A proline, its side chain closed into a rigid ring, sits in a loop just beyond one of our target's strands. That target is a DUF4394 domain-containing protein from Alphaproteobacteria, possibly a single domain of it, and we approach it with a helical minibinder of 94 residues.

Target sequence: MPAQDPFQLYQRGASAPAADAFSITPNDGTDLATAARAIYVGGGGDLAVVTLGGTSITFVSVAAGSVLPCSVARVLATNTTATDIVGLV

Starting binder: SDELEAEFDALAAEFKELLRRQTKIVLRLLRRIAEEGDGEDAWDRFSEESGRAQEAFSFALSDDEDISDEDRLAAIEFARDLMQEIVEEFEPLS

Computed backbone of the complex, before any changes:
């Protein structure tokens, strides 16, 4: 019985493992284990991030289903109201 | 005024429509990098310019009381114009 990752098929639209993806839980104190090249937002809202350059930016009113092509080191819990956040590599 | 608000809303709507095209470019460029080992330079340029456009859009929509309506309108127009340029440039490359 193969273990299927249902998220894998969406991400493999580009290819595996090149469209690698990981769920993000916003955290003010911890960088992502791997910097994201883009952020998918499943539930719309504000998205507060620290970029790879160290800049803190809050993207306001990000639409549900949007993908932000931004090099992100951390997703902050403070000021983030977006949900279902996924990093893409 | 009602005219300024309507102009802002129209520009914001155009930007959001352009985001659909931008999302396809994201997925296609990441796929190109993964499958062909090619396209990192296009991705770097695309993501930098896209980030500038989305930052301007967020500025225009922020709740900051110190930002004038004139500055908001200028920012949303810049964001729409830049995103239009981005999708036109990068769709053929993606």
């Amino acid at each position: 019985m193969p273990a299927q990752d249902p998220f894998q098929l969406y991400q493999r639209g580009a290819s595996a493992p090149a469209a690698d993806a990981f769920s993000i839980t916003p955290n003010d104190g911890t960088d992502l284990a791997t910097a994201a090249r883009a952020i998918y937002v499943g539930g719309g809202g504000d998205l507060a991030v620290v970029t790879l350059g160290g800049t803190s930016i809050t993207f306001v009113s990000v639409a549900a289903g949007s993908v932000l092509p931004c090099s992100v080191a951390r997703v902050l819990a403070t000021n983030t109201t977006a949900t279902d956040i996924v990093g893409l590599v | 005024s009602d005219e300024l608000e309507a102009e802002f809303d129209a520009l914001a709507a155009e930007f959001k429509e352009l985001l659909r095209r931008q999302t396809k470019i994201v997925l296609r460029l990441l796929r190109r990098i993964a499958e062909e080992g090619d396209g990192e330079d296009a991705w770097d340029r695309f993501s930098e310019e896209s980030g500038r456009a989305q930052e301007a859009f967020s500025f225009a929509l922020s709740d900051d009381e110190d930002i004038s309506d004139e500055d908001r309108l200028a920012a949303i127009e810049f964001a729409r114009d830049l995103m239009q340029e981005i999708v036109e440039e990068f769709e053929p490359l993606s």

Every structure, gain, loss and tie you will meet is a computational estimate, not a measurement. Each design alters the best binder so far, which we call the reference.

## Design 1: Ala34Leu

Our model suggests that Ala34Leu, in the binder's first helix, hinders recognition of the target. The side chain grows larger and greasier, but neither version docks convincingly, so contacts cannot tell us why.

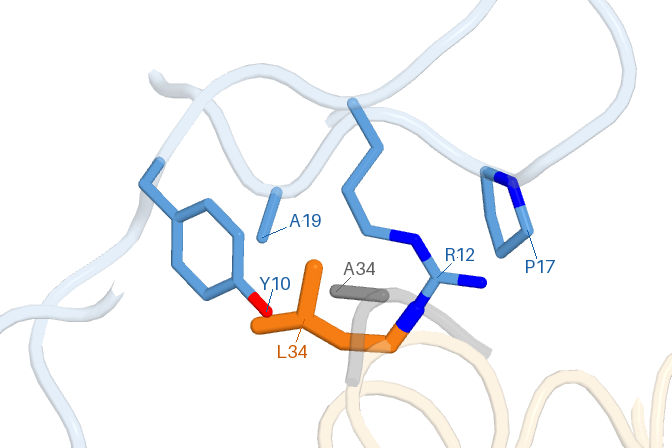
Ala34Leu near target Tyr10, Arg12, Pro17 and Ala19, with the old side chain gray, the new one orange and target residues blue. Here and below, any dashes link polar atoms that lie close in one sampled model; some don't hold up in repeat predictions, and the text doesn't count them.

## Design 2: Arg31Ile/Trp43Gln

The Arg31Ile/Trp43Gln variant is predicted to bind less strongly. Helix 1 loses a positive charge and helix 2 an aromatic ring. We still have no reliable pose, and we keep the starting binder.

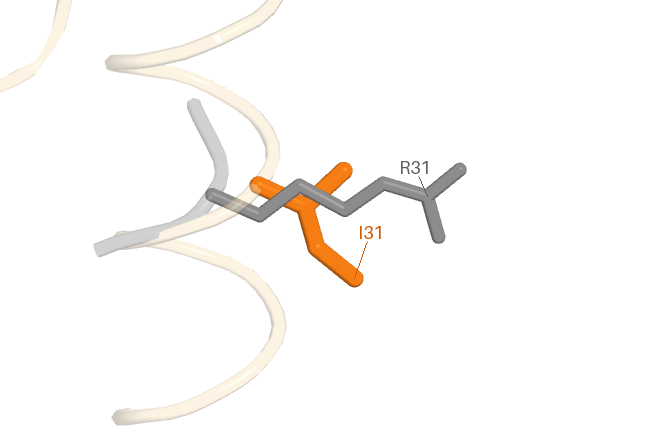
Arg31Ile, with no target residue close enough to draw.

## Design 3: Gly51Gln/Ile76Ala

In the Gly51Gln/Ile76Ala variant, predicted recognition improves, and this becomes the reference. A credible pose emerges, with Gln51 of helix 2 against target Ile57 and Cys70, while Ala76 in helix 3 makes no lasting contact. Replacing glycine may steady the helix and add packing surface, but we cannot separate the two substitutions.

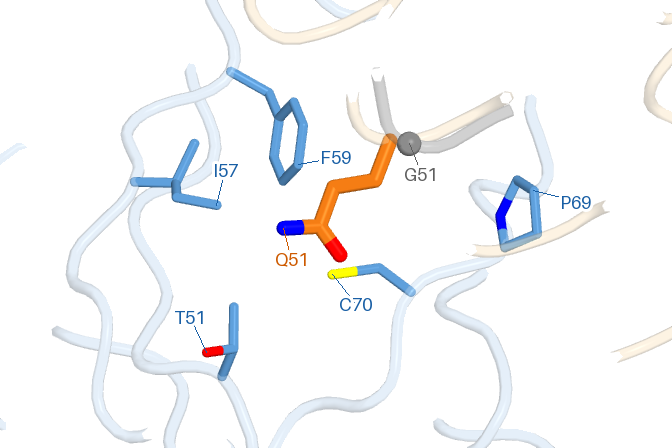
Gly51Gln with target Ile57, Phe59, Pro69 and Cys70.

## Design 4: Leu30Phe/Glu55Asp

The Leu30Phe/Glu55Asp variant is predicted to engage the target far less strongly than the reference. Binder Leu30 rests on target Arg37 and Leu88, and binder Glu55 on Ile57; the variant has no dependable pose. The ring may be too bulky, or aspartate too short.

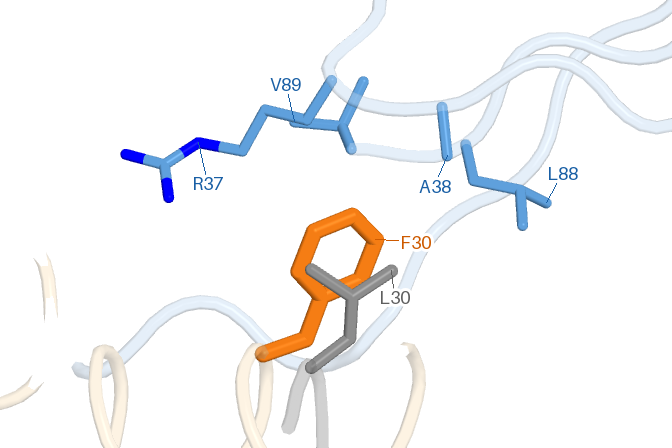
Leu30Phe with target Arg37, Ala38, Leu88 and Val89.

## Design 5: Gln22Met/Ala34Met

For Gln22Met/Ala34Met, the model predicts severely impaired binding. In the reference, binder Gln22 lies against target Pro69, and Ala34 grazes target Ala16 and Pro17. With two methionines the docking becomes uncertain, and either could be responsible.

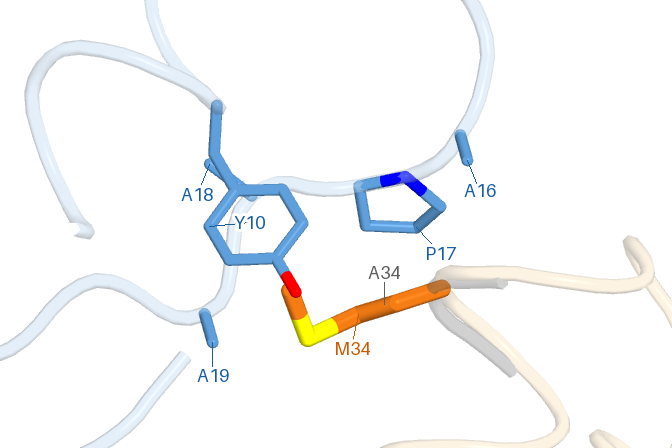
Ala34Met overlaid on the earlier pose, near target Ala16, Pro17 and Ala19.

## Design 6: Ser47Ala

Here we model Ser47Ala, and it appears to enhance predicted binding, so we keep it. Serine in helix 2 packs against target Pro69; alanine only brushes it, while binder Ala34 gains target Ala19. Alanine favors helices, and may also spare a hydroxyl from burial against a nonpolar ring.

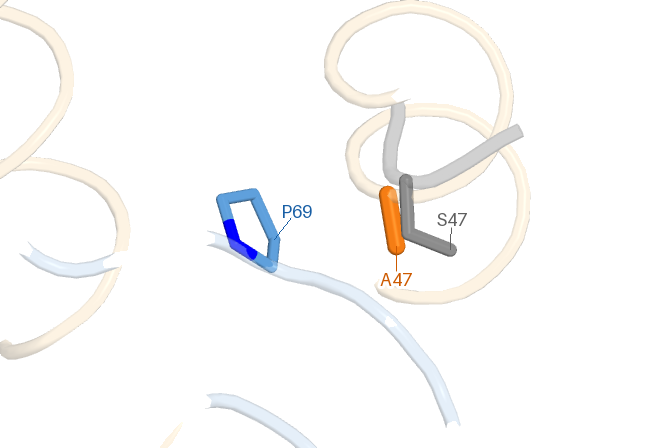
Ser47Ala beside target Pro69.

## Design 7: Gln51Val/Glu55Ile

Our model suggests that Gln51Val/Glu55Ile leaves recognition about the same. Val51 keeps target Cys70 and adds Phe59, and Ile55 touches Ile57 as glutamate did. However, binder Ala34 loses target Ala19, and binder Gln54 loses Leu68. Gains and losses may cancel, and the reference stands.

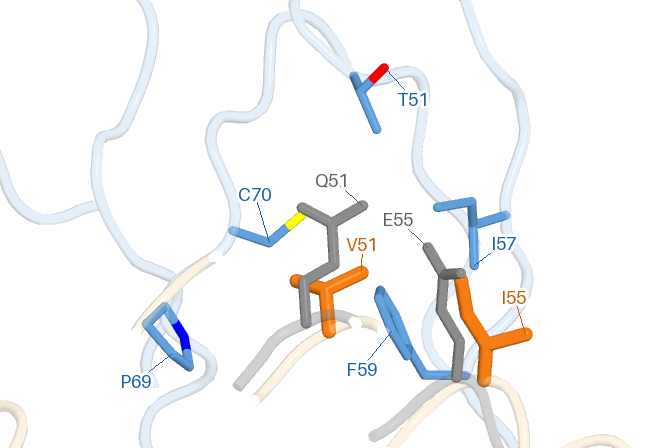
Gln51Val/Glu55Ile with target Ile57, Phe59 and Cys70.

## Design 8: Ser58Arg

The Ser58Arg variant is expected to bind much less strongly. Ser58, in helix 2, nestles against target Phe59 and Val60 and hydrogen-bonds to the Val60 backbone. With arginine, no trustworthy pose remains. So close an approach to the backbone likely leaves little room for a long, charged side chain.

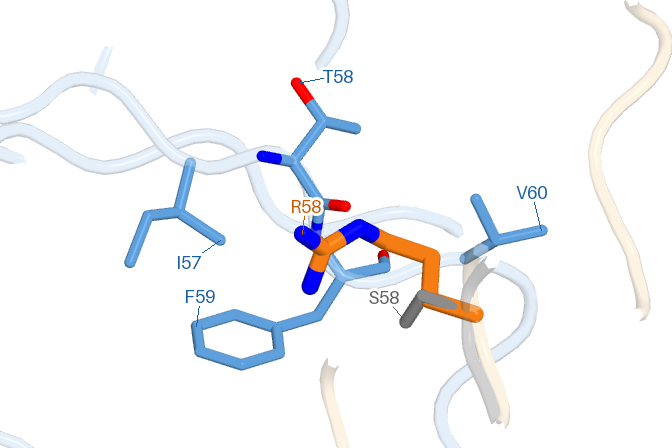
Ser58Arg overlaid on the earlier pose, near target Thr58, Phe59 and Val60.

## Design 9: Leu19Ala

In the Leu19Ala variant, predicted recognition is far poorer than in the reference. Neither residue at this helix 1 position touches the target consistently, though binder Ala34 slips off target Ala19. Contacts explain little here; perhaps leucine supports the binder's own fold.

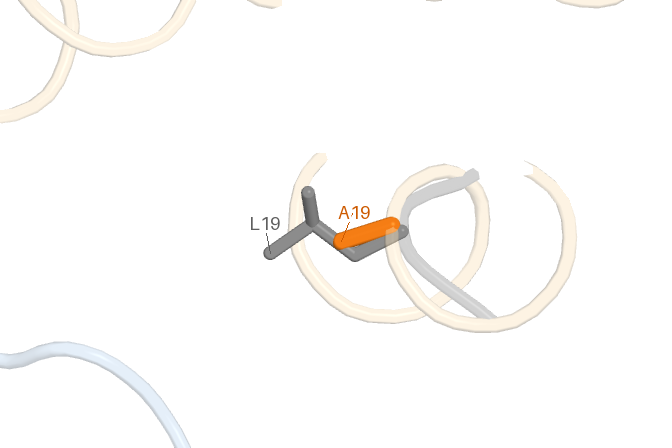
Leu19Ala, with no target residue within drawing range.

## Design 10: Glu5Ala/Leu19Ala

The Glu5Ala/Leu19Ala variant is expected to engage the target much less strongly. Both helix 1 positions lack stable target contacts before and after, and binder Ala34 again loses target Ala19. Removing the glutamate evidently does not make up for the missing leucine.

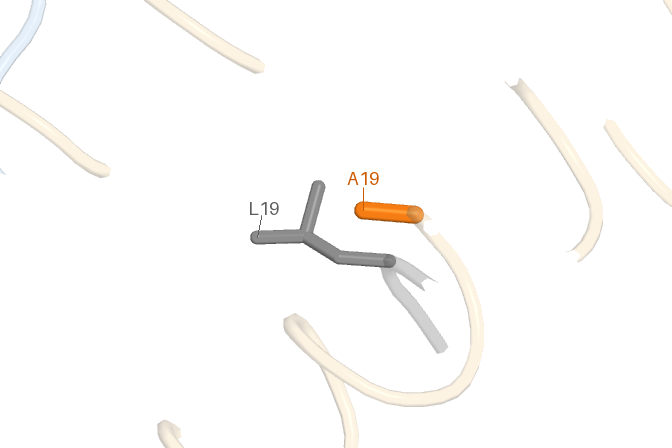
Leu19Ala in the double variant, with no target residue near enough to show.

## Design 11: Lys16Arg/Ala34Leu

For Lys16Arg/Ala34Leu, the computed result is sharply impaired binding. Arg16 just reaches target Ser61, where lysine had no regular partner, and Leu34 meets target Ala19 as alanine did. These contacts do not explain the drop, but notice that each design enlarging position 34 has fared worse.

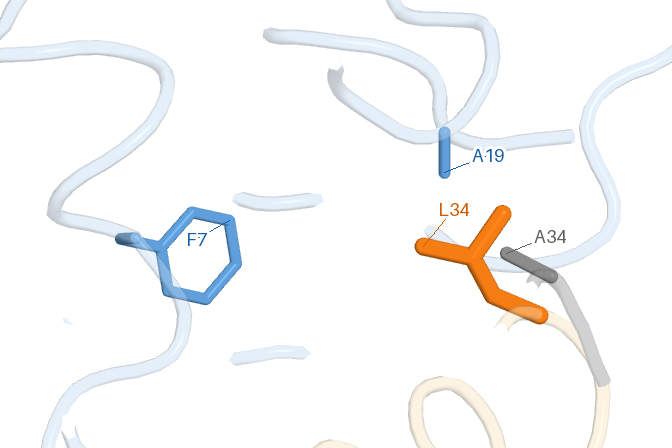
Ala34Leu with target Phe7 and Ala19.

## Design 12: Thr23Trp/Val26Phe

We next model Thr23Trp/Val26Phe, which appears to impair predicted binding greatly. In helix 1, Thr23 and Val26 both lean on target Val67, and Val26 also on Pro69. With two aromatic rings, the model cannot place the binder reliably, plausibly because they crowd a close-fitting surface.

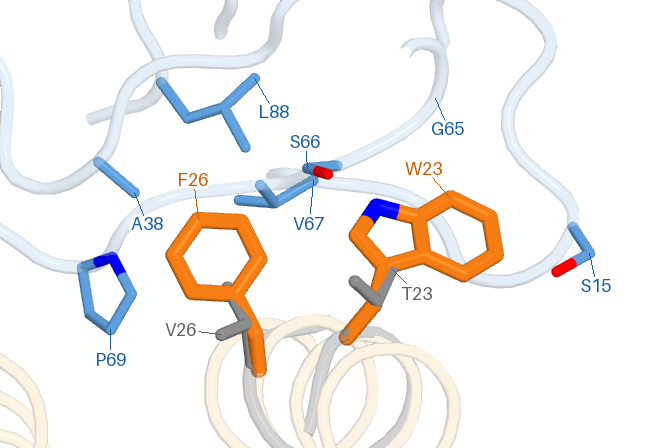
Thr23Trp/Val26Phe overlaid on the earlier pose, near target Ser66, Val67 and Pro69.

## Design 13: Arg20Ala/Gln51Val

Our model suggests that Arg20Ala/Gln51Val enhances recognition, making this the reference. Position 20, in helix 1, has no persistent target contact either way. Val51 again adds target Phe59 to Cys70, a natural match for a nonpolar side chain, while binder Ala34 loses target Ala19. Since valine gave a tie alongside Glu55Ile, we cannot credit it alone.

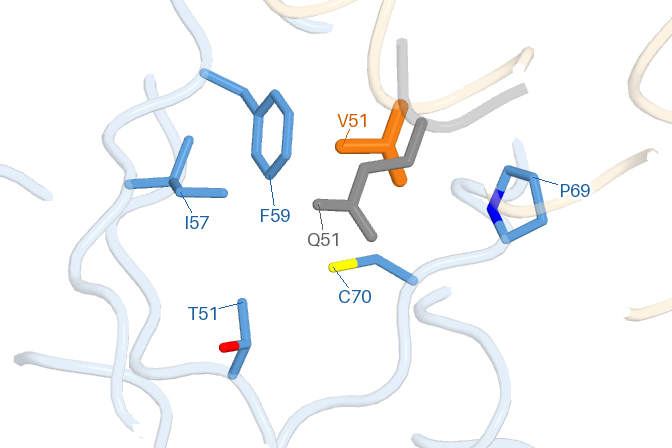
Gln51Val with target Ile57, Phe59 and Cys70.

## Design 14: Val26Ala

The Val26Ala variant is predicted to bind more strongly, and we carry it forward. Alanine gives up target Pro69 but keeps Val67. Meanwhile binder Thr23 gains target Ser66, Leu27 gains Val67, and Trp43 gains Ala38. Trimming one side chain seems to let its neighbors settle closer.

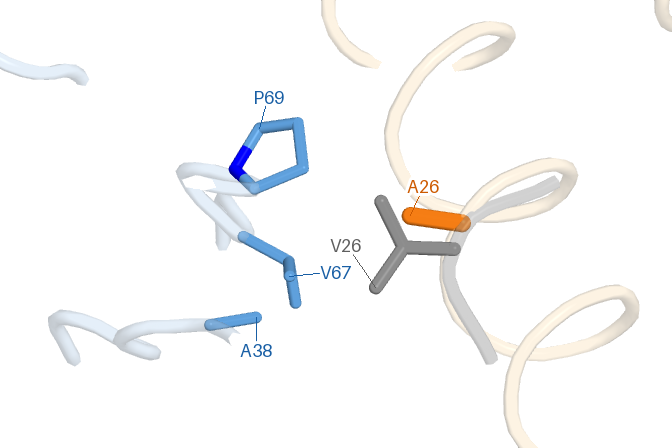
Val26Ala with target Ala38, Val67 and Pro69.

## Design 15: Gln54Phe

In the Gln54Phe variant, computed recognition falls far below the reference. Gln54, in helix 2, lies against target Phe59 and Leu68. Those oily partners might seem to invite a ring, yet the pose becomes unreliable. The space may suit only a slimmer, more flexible side chain.

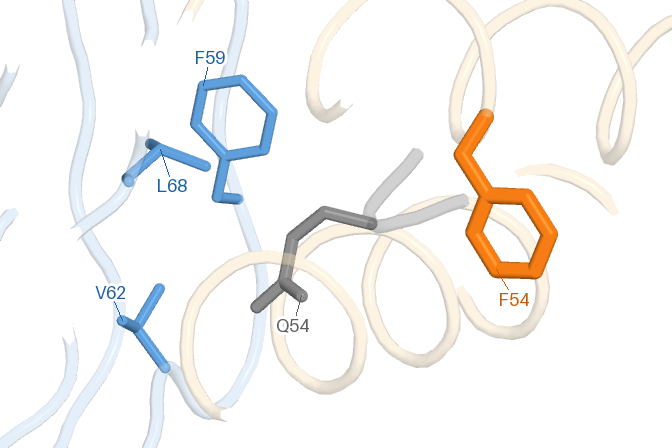
Gln54Phe overlaid on the earlier pose, near target Phe59, Val62 and Leu68.

## Design 16: Leu30Ile

The Leu30Ile variant is predicted to engage the target about as strongly as the reference. Both isomers contact target Arg37 and Leu88, suggesting that branching matters little at this size. We retain leucine.

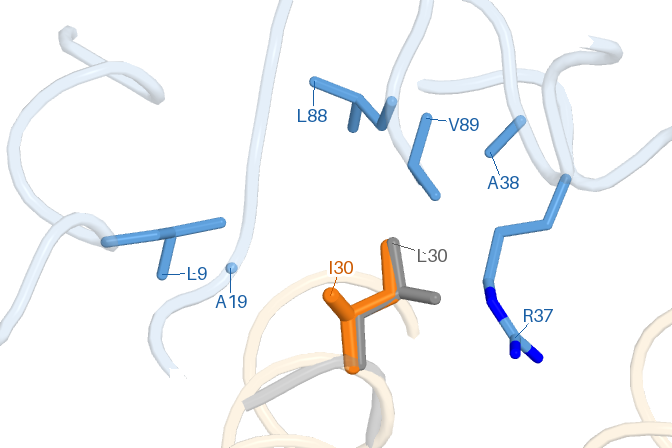
Leu30Ile with target Arg37, Ala38 and Leu88.

## Design 17: Leu19Glu/Ser58Phe

For Leu19Glu/Ser58Phe, the model predicts heavily impaired binding. Binder Leu19 by now touches target Ser66, and glutamate loses that contact. Phe58 still meets Val60 but gives up Phe59 and the backbone hydrogen bond. Binder Val51 also loses Phe59, though Lys16 gains a hydrogen bond to the target's Ser61 backbone. Both positions have resisted change before, so both may contribute.

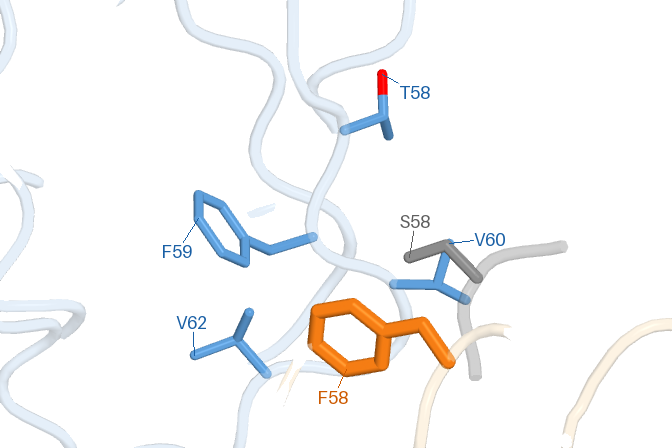
Ser58Phe with target Thr58, Phe59, Val60 and Val62.

## What this target wants

Our best binder overall is design 14, carrying Arg20Ala/Val26Ala/Ser47Ala/Gly51Val/Ile76Ala. It is predicted to bind far better than the starting binder, through a confidently modeled interface.

Final binder: SDELEAEFDALAAEFKELLARQTKIALRLLRRIAEEGDGEDAWDRFAEESVRAQEAFSFALSDDEDISDEDRLAAAEFARDLMQEIVEEFEPLS

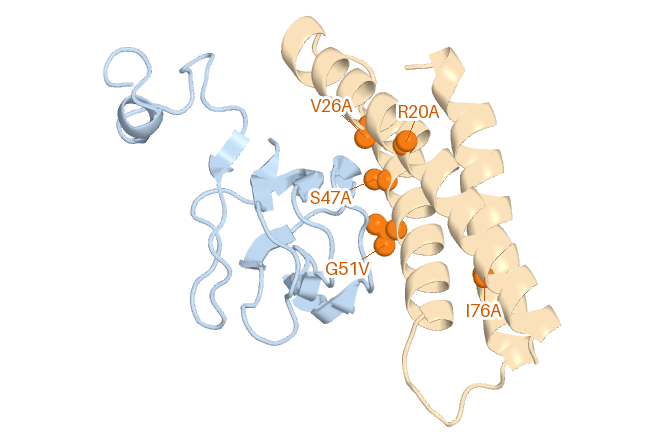
The final complex, with the target pale blue, the binder pale orange and side chains changed from the start as orange spheres.

The predictions favor two helices fitted closely to a largely nonpolar surface. On helix 1, they favor Leu19 by target Ser66, a small alanine at 26, and leucine or isoleucine at 30 against target Arg37 and Leu88. Binder Thr23, Ala26 and Leu27 gather around target Val67, with Thr23 hydrogen-bonding to its backbone.

On helix 2, Trp43, Phe46, Ala47 and Ser50 surround our proline, target Pro69, and alanine is preferred to serine at 47. Binder Glu40 forms a salt bridge with target Arg37, though we never vary it. Farther along, the modeled fit uses compact Val51 and flexible Gln54 against target Phe59, Glu55 on Ile57, and Leu61 on Val60, with little Ser58 bonded to the Val60 backbone.

Above all, the predictions discourage bulk at binder positions 26, 54 and 58, and the loss of Leu19. Larger side chains at 34 also fare poorly, as do aromatic rings at 23 and 30, although we see those rings only in paired substitutions.